# A nanobody against the strand surface of a DUF2653 protein

The nanobody covered a patch of β-strands on a DUF2653 family protein from Heyndrickxia, bordered by a helix and an acidic loop. Both the structures and the binding effects described here came from computation, not experiment.

Target sequence: METLKLSEQDLINAVCMYVADQHYAYPENVMAVLTYDDDTGYGADVELNGRDLDPLTEPKLIQAIRKYLEEAYSIDPFAVSIRLEIEDQDGMVAYVD

Starting nanobody: QVQLQESGGGLVQPGGSLRLSCAASGFNLRQAYMSWVRQAPGEGREWVSDIRGFSGKTYYADSVKGRFTIARDNVKNTLYLLMDSLKSDDTAVYYCARNYGLGRKISLMVYWGQGTQVTVSS

Predicted structure:
Amino acid sequence: METLKLSEQDLINAVCMYVADQHYAYPENVMAVLTYDDDTGYGADVELNGRDLDPLTEPKLIQAIRKYLEEAYSIDPFAVSIRLEIEDQDGMVAYVD
Amino acid sequence: QVQLQESGGGLVQPGGSLRLSCAASGFNLRQAYMSWVRQAPGEGREWVSDIRGFSGKTYYADSVKGRFTIARDNVKNTLYLLMDSLKSDDTAVYYCARNYGLGRKISLMVYWGQGTQVTVSS
């Protein structure tokens, strides 16, 4: 299987869809900012309809990406590995193998 | 592709004002944390100010608090640093940077512009 690279916009979309589903809301009402911290790893700060929600931890971010792969790419989320990277020119990306 | 381009630097007298601009492309400023960082001649890089993406909250180094204002225009996708009451100590190259973390951690600033020179001299 060829390695799939998810763009930063893909990751933001994944977070918005995940959060919207969790809150019975529409993805367009979710705002997300991807984050990284040396102590806590990858994550996302999220807001729904102007209200701050609890940030996504790295496990939750990965879970959001798995759901996105199934829904947007029709990929079996249990058959792949996901690796997050921050790249000099492309920002935060995910490699899916 | 992420690109950042600073402009608006120049020579100004002490007590003067300047507005720096940072045009961003390849990402939406509202979905990112952005920083201004400066580097004086012969010195390391010094964090100046942050703005958080969607919330718009702002943070400043003690050395510039009350004199500098960070702002953004989400329609033009442009970040600003409004500098008032400039001092000779403010002389530096000013960079805008995309920040994935909060605060002063320069190592978490992934993409940088080319910089714009600010010189405060009588």
């Amino acid at each position: 299987m060829e390695t799939l690279k998810l763009s930063e916009q893909d990751l933001i979309n994944a977070v918005c869809m995940y959060v919207a589903d969790q809150h019975y809301a529409y993805p367009e009402n979710v705002m997300a900012v991807l984050t990284y911290d040396d102590d806590t790893g990858y994550g996302a700060d999220v807001e729904l309809n102007g209200r701050d929600l609890d940030p996504l931890t790295e496990p939750k971010l990965i879970q959001a990406i798995r759901k996105y792969l199934e829904e947007a790419y029709s990929i079996d989320p249990f058959a792949v590995s996901i690796r997050l990277e921050i790249e000099d020119q492309d920002g935060m990306v995910a490699y899916v193998d | 592709q992420v690109q950042l381009q600073e402009s608006g630097g120049g020579l100004v007298q002490p007590g003067g004002s300047l507005r720096l601009s940072c045009a961003a492309s390849g990402f939406n400023l509202r979905q990112a944390y952005m920083s201004w960082v400066r580097q004086a001649p012969g010195e390391g890089r010094e964090w100046v100010s942050d703005i958080r993406g969607f919330s718009g909250k702002t943070y400043y180094a003690d050395s510039v608090k009350g004199r500098f204002t960070i702002a953004r225009d989400n329609v033009k996708n442009t970040l600003y640093l409004l500098m008032d009451s400039l001092k000779s100590d403010d002389t530096a190259v000013y960079y805008c940077a995309r920040n994935y973390g909060l605060g002063r951690k320069i190592s978490l600033m992934v993409y940088w512009g080319q910089g714009t020179q600010v010189t405060v001299s009588s």

Numbering runs sequentially along each chain, without an antibody scheme. Each round mutated the nanobody, starting from the best design so far.

## CDR3 beside target Tyr36

Round 1 combined Y100R, G101L and L108N. Binder Tyr100 lay against target Glu8, Ile86, Gly91 and Met92, hydrogen-bonded to Glu8 and the Met92 backbone, and paired backbones with Tyr36. Binder Leu108 also touched that tyrosine, and Gly101 grazed it. The variant was predicted to bind far worse and could not be placed reliably. Putting a charge in a largely nonpolar site may have contributed.

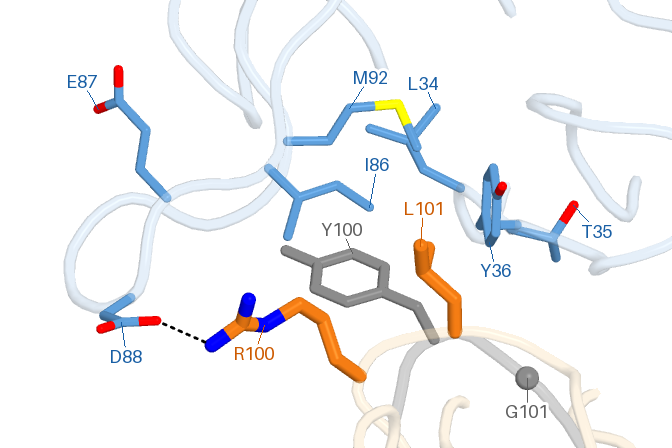
Y100R and G101L near target Tyr36, Ile86 and Met92, with old side chains gray, new ones orange and target residues blue. Each close-up shows one of several predicted models, with close polar atoms joined by dashes; the discussion ignores those that don't recur across predictions.

Round 2 made N28T, L102P and G103S, at positions without stable target contacts. Predicted binding was essentially unchanged. Binder Ser103 only brushed target Asp37, suggesting that these positions were peripheral.

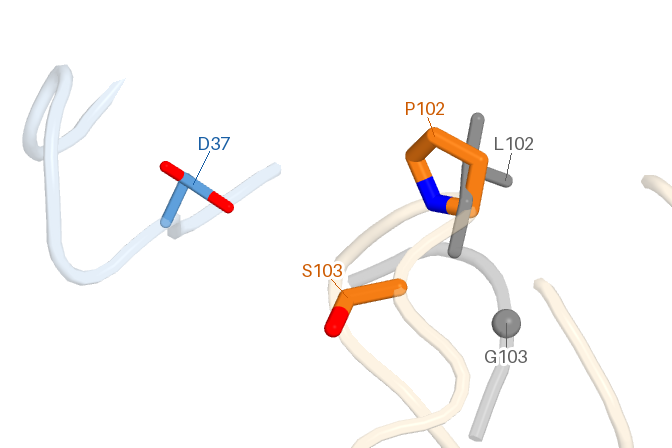
G103S and L102P with target Asp37.

## The three CDRs across the strands

Round 3 introduced R30S, Y33F and G53A. Binder Arg30 had touched target Met31, Gly53 had grazed target Val33, and Tyr33 had covered target Val33 and Thr35 while hydrogen-bonding to Asp45. The set was computed to be unfavorable, and its placement was uncertain. One possible cause was that phenylalanine lacks the hydroxyl for that bond.

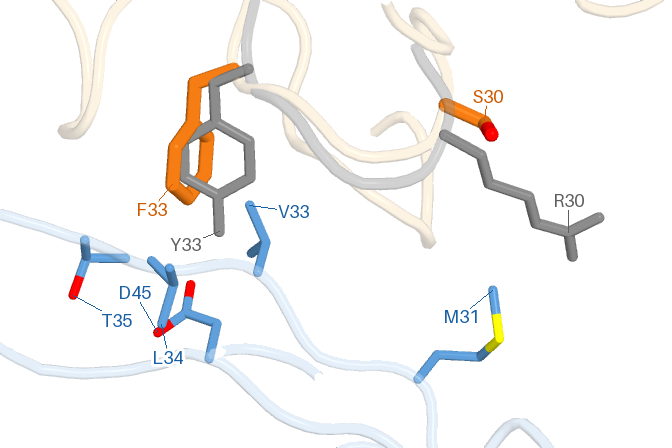
Y33F and R30S near target Met31, Val33 and Asp45.

Round 4 tried Q31F, F54V and Y100W. Binder Gln31 had rested on target Ile12, Phe54 on target Met31, Val33 and Asp45 through Glu47, and Tyr100 between target Tyr36 and Met92. These mutations were predicted to be very damaging. No dependable pose emerged, though tryptophan may have been too bulky.

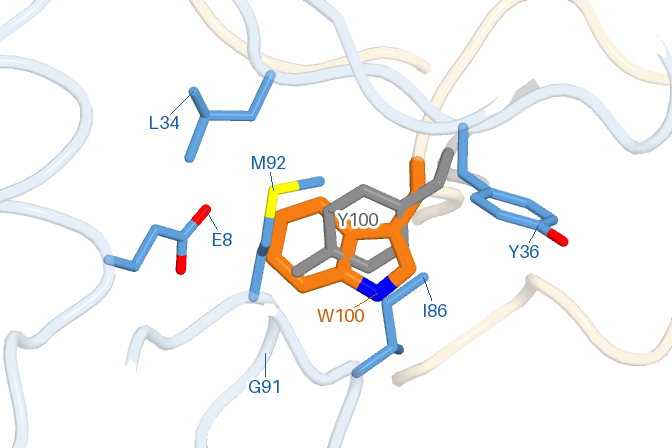
Y100W among target Glu8, Tyr36, Ile86 and Met92.

In round 5, Y33F, Y100S and K105H replaced the tyrosines bonded to target Asp45 and Glu8, plus a lysine with no steady partner. Binding was predicted to be far worse, with no clear pose. Serine presumably could not fill the space the ring had occupied.

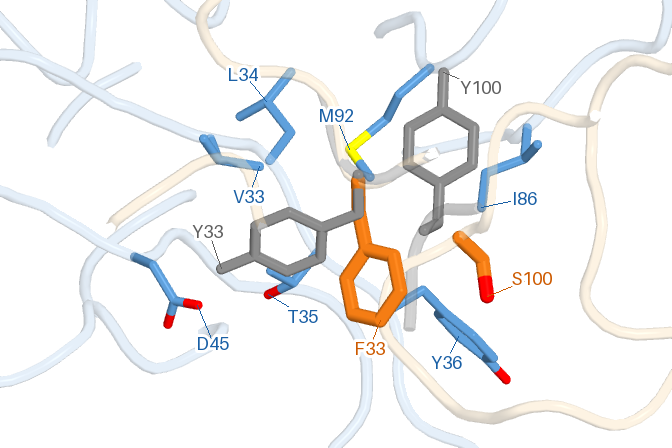
Y100S and Y33F, laid onto the earlier design's pose, near target Tyr36, Asp45 and Ile86.

Round 6 paired Q31L and F54P, changing the residues over target Ile12 and the Met31 patch. The pair was computed to be unfavorable. The complex was poorly defined, but proline may have distorted CDR2.

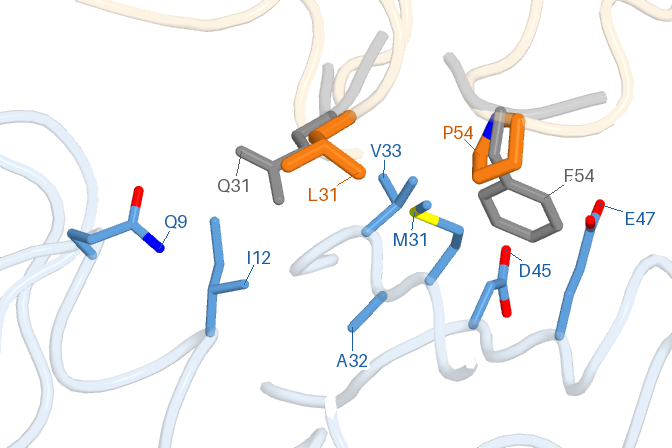
F54P and Q31L near target Ile12, Met31 and Glu47.

Round 7 made Y33H, F54N and G101F, replacing both rings over target Val33 and the glycine beside target Tyr36. The combination was predicted to be tolerated, without gain. Binder His33 kept the bond to target Asp45, Asn54 hydrogen-bonded to the target Met31 backbone, and Phe101 met target Asp37. These contacts may have offset the loss of aromatic surface.

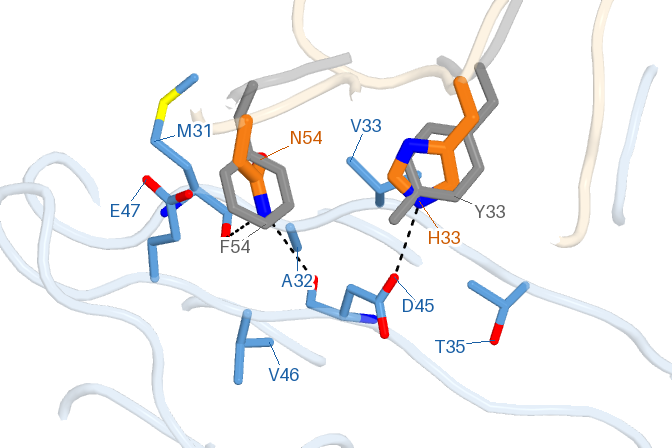
F54N and Y33H with target Met31, Val33, Asp45 and Glu47.

Round 8 used R30N and L108G to trim side chains lying on target Met31 and Tyr36. Computed binding stayed about level. Both contacts vanished, so they were probably dispensable or compensated by new packing, such as binder Tyr100 against target Tyr36.

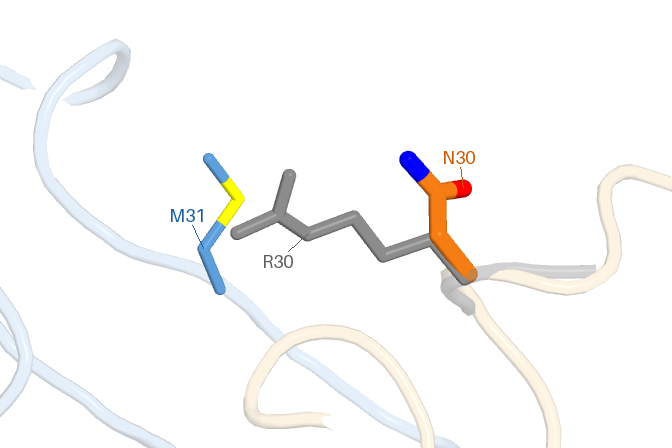
R30N beside target Met31.

Round 9 brought A32W, F54H and V110W. Binder Ala32 had skimmed target Val33, Phe54 had covered the target Met31 patch, and Val110 had touched target Ile86. The variant was predicted to bind worse and found no reliable pose, perhaps because two tryptophans crowded the loops.

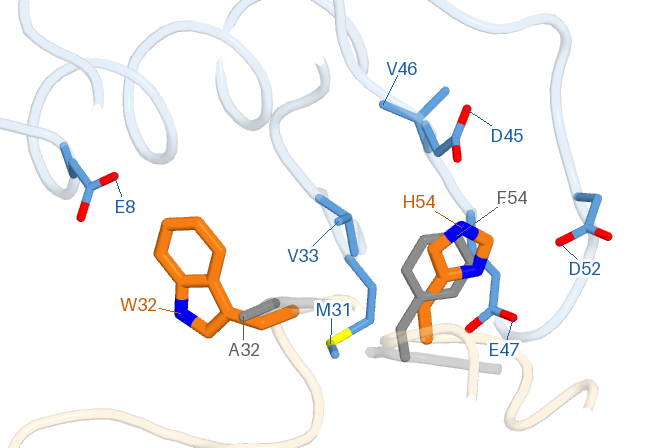
F54H and A32W near target Met31, Val33 and Glu47.

## The site between target Glu8 and Met92

Round 10, still from the starting design, combined N28T, Y100F and L102P. Only binder Tyr100 had engaged the target, with hydrogen bonds to Glu8 and the Met92 backbone among its contacts. This variant was predicted to bind far better and became the best design so far.

Binder Phe100 gave up those bonds but lay against target Thr35, Tyr36, Ile86 and Met92 and kept the backbone pairing. Binder Arg52 gained salt bridges to target Glu47 and Asp52. Since N28T and L102P had been part of the neutral round 2, Y100F was the likeliest cause. Burying a hydroxyl means stripping away its water, a cost that its hydrogen bonds may not have repaid.

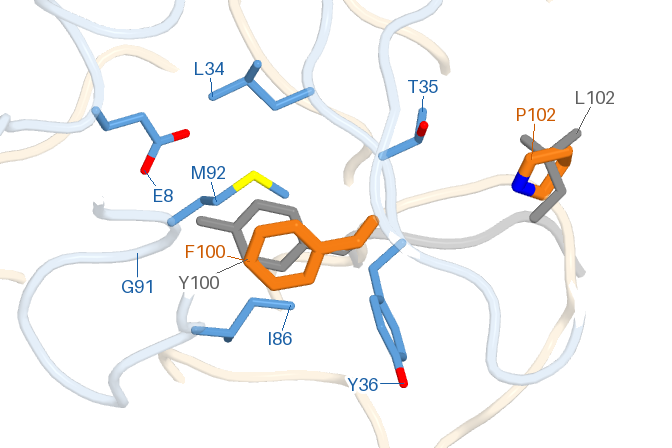
Y100F and L102P with target Glu8, Tyr36, Ile86 and Met92.

Round 11 applied F100Y and L108G to two residues touching target Tyr36. The result was computed to be strongly unfavorable. The hydroxyl's bonds returned, while binder Gly108 made no contact and Arg52 lost its salt bridges. With L108G tolerated in round 8, suspicion fell on the hydroxyl.

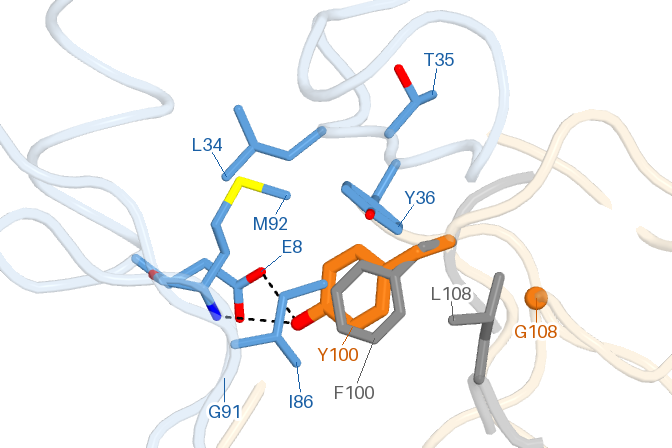
F100Y and L108G near target Glu8, Tyr36 and Met92.

## Target Asp45 and the acidic loop

Round 12 made Y33F and Y111H. Binder Tyr33 had engaged target Val33 and Asp45, while Tyr111 had lain on target Asp88 and Gln89 and bonded to the Gly91 backbone. The pair was predicted to be damaging. Binder Phe33 had no stable contact, and His111 bonded to the target Gln89 backbone instead. Losing either tyrosine's interactions could have been responsible.

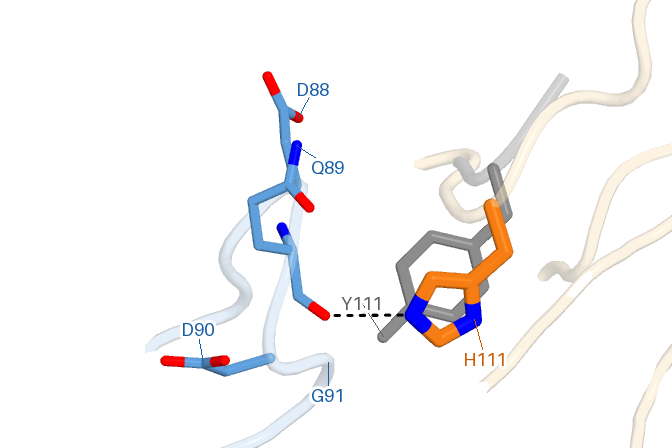
Y111H beside target Asp88, Gln89 and Gly91.

Round 13 changed the same tyrosines, bonded to target Asp45 and Gly91, through Y33A and Y111F. Predicted binding was far worse, and the pose became uncertain. Neither new side chain could hydrogen-bond, and alanine probably sacrificed packing too.

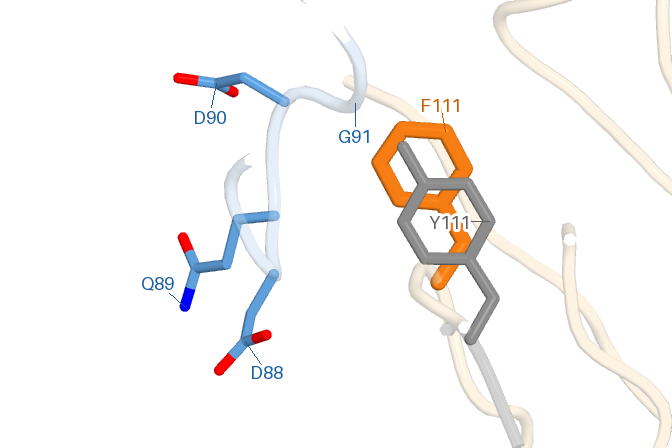
Y111F with target Asp88 through Gly91.

## The central contacts and their rim

Round 14 combined G53P, F100Y and L108I. Binder Gly53 had grazed target Val33 and Glu47, while Phe100 and Leu108 had shared target Tyr36. The variant was predicted to bind worse. Binder Pro53 settled on target Val33 and Ile108 reached target Ile86, but Lys105 lost a salt bridge to target Asp38. The restored hydroxyl, again bonded to target Glu8, may have outweighed the added packing.

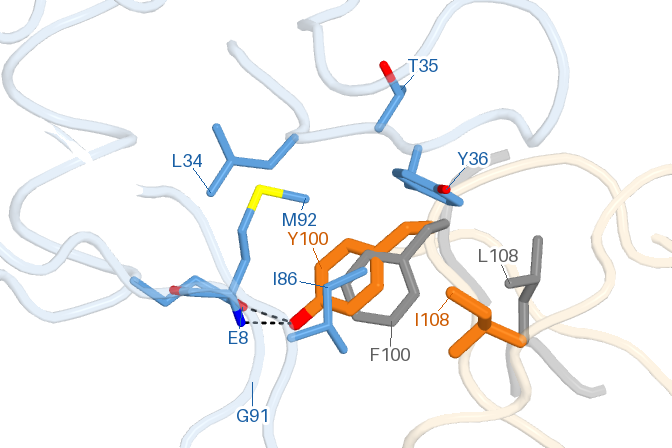
F100Y and L108I near target Glu8, Tyr36 and Ile86.

Round 15 introduced Q31N, M34L and L108G. Binder Gln31 had touched target Ile12, Leu108 had touched target Tyr36, and Met34 had no steady partner. The set was computed to be favorable and was carried forward. Binder Asn31 kept target Ile12 and added a bond to the Ala32 backbone. The pose shifted, pairing the backbones of binder Val2 and target Gln89, while binder Arg52 lost its salt bridges and Gly108 made no contact. The new bonds may have helped, though no single mutation could be credited.

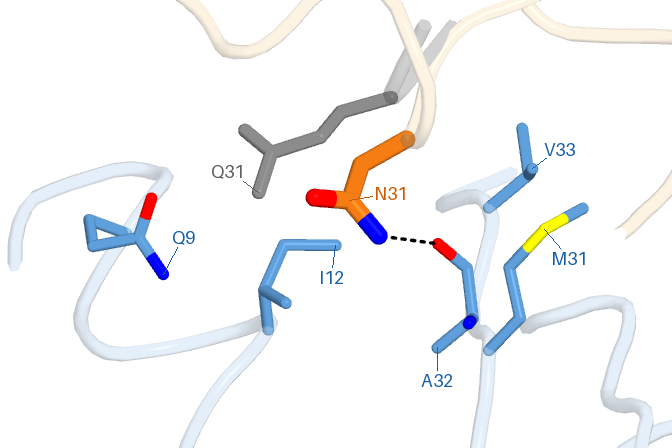
Q31N near target Ile12, Met31 and Ala32.

Round 16 tried G53R and Y111R. Binder Gly53 had brushed target Met31 and Glu47, and Tyr111 had bonded to the backbones of target Glu87 and Gly91. The arginines were predicted to be highly damaging, leaving no trustworthy pose. Fit apparently mattered more than complementing the target's negative charge.

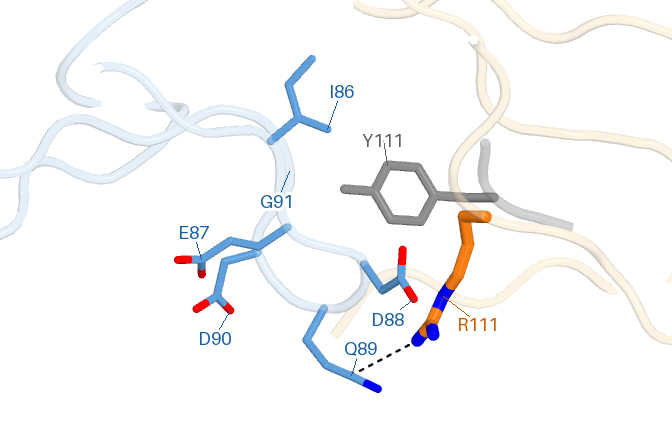
Y111R beside target Glu87, Asp88 and Gly91.

Round 17 made L29I and M109F, neither at a stable target contact. The pair was predicted to be advantageous, giving a new best design so far. The replacements made no steady contact either, so the interface did not explain the gain; better internal support for the loops was one possibility.

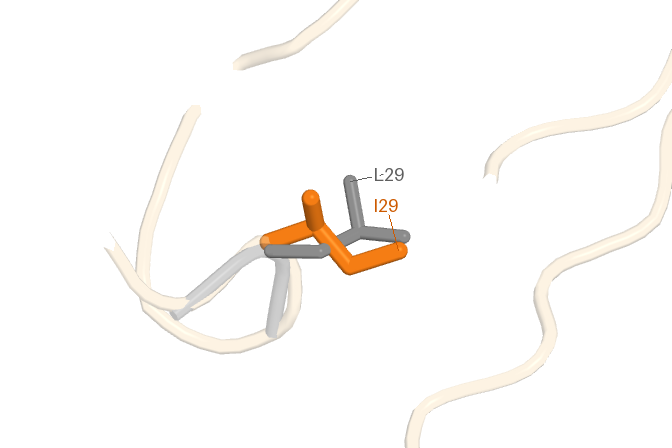
L29I, with no target residue close enough to draw.

Round 18 restored starting residues through N31Q, F100Y and G108L. Binder Asn31 had engaged target Ile12 and Ala32, Phe100 had filled the site beside target Met92, and Gly108 had been free. The combination was computed to be unfavorable. Binder Gln31 lost the backbone bond, Tyr100 bonded to target Glu8 again, and Leu108 found no partner. Either of the first two changes could have explained the decline.

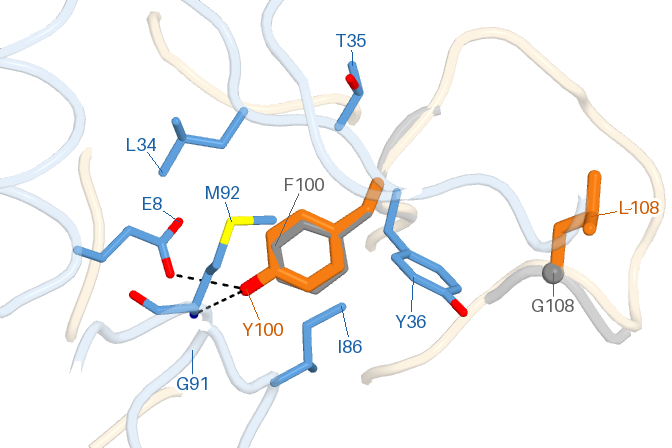
F100Y and G108L with target Glu8, Tyr36 and Met92.

Round 19 paired F54P with P102V. Binder Phe54 had lain on target Met31 and Gly50, its backbone bonded to Glu47, while Pro102 had skimmed target Asp45. The variant was predicted to bind far worse. Binder Pro54 touched target Met31, Val33 and Glu47, and Val102 reached target Thr35, but the backbone bond was gone. Proline's rigidity and missing amide hydrogen may have been to blame.

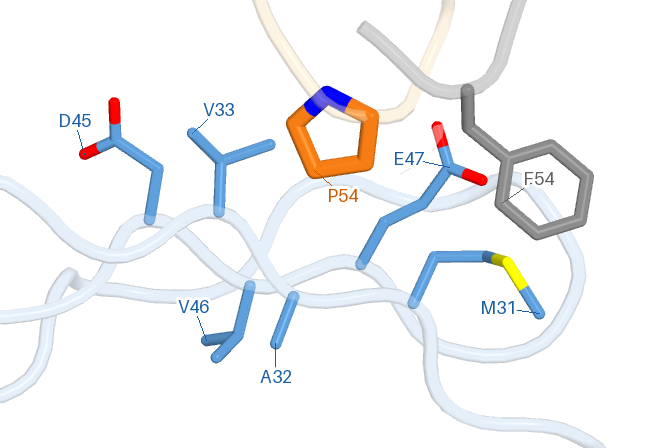
F54P, with the old binder laid onto the new pose, near target Met31, Val33 and Glu47.

## The whole interface

The best design overall came from round 17. It carried N28T, L29I, Q31N, M34L, Y100F, L102P, L108G and M109F, and was predicted to bind far better than the start.

Final nanobody: QVQLQESGGGLVQPGGSLRLSCAASGFTIRNAYLSWVRQAPGEGREWVSDIRGFSGKTYYADSVKGRFTIARDNVKNTLYLLMDSLKSDDTAVYYCARNFGPGRKISGFVYWGQGTQVTVSS

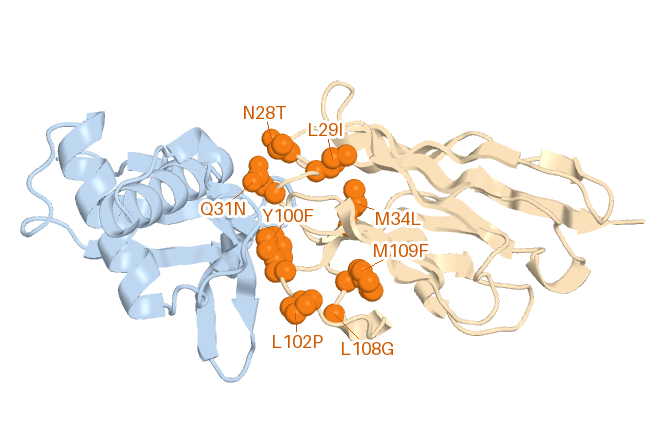
The final complex, with the target pale blue, the binder pale orange and side chains that differ from the start as orange spheres.

The predictions favored phenylalanine at binder position 100, its ring against target Ile86 and Met92 and its backbone paired with Tyr36. They also favored a hydrogen-bonding ring at binder position 33 for target Asp45, a short amide at 31 for the target Ala32 backbone, and tyrosine at 111 for the acidic loop. Binder position 54 suited phenylalanine, with asparagine tolerated in one combination. Binder Arg98, salt-bridged to target Glu8, and the N-terminus on target Gln89 completed the interface but were never varied.

The predictions disfavored variants with tyrosine, arginine, serine or tryptophan at binder position 100, phenylalanine or alanine at 33, proline at 54, or replacements for Gly53 or Tyr111. Because mutations always came in groups, each of these preferences remains an inference.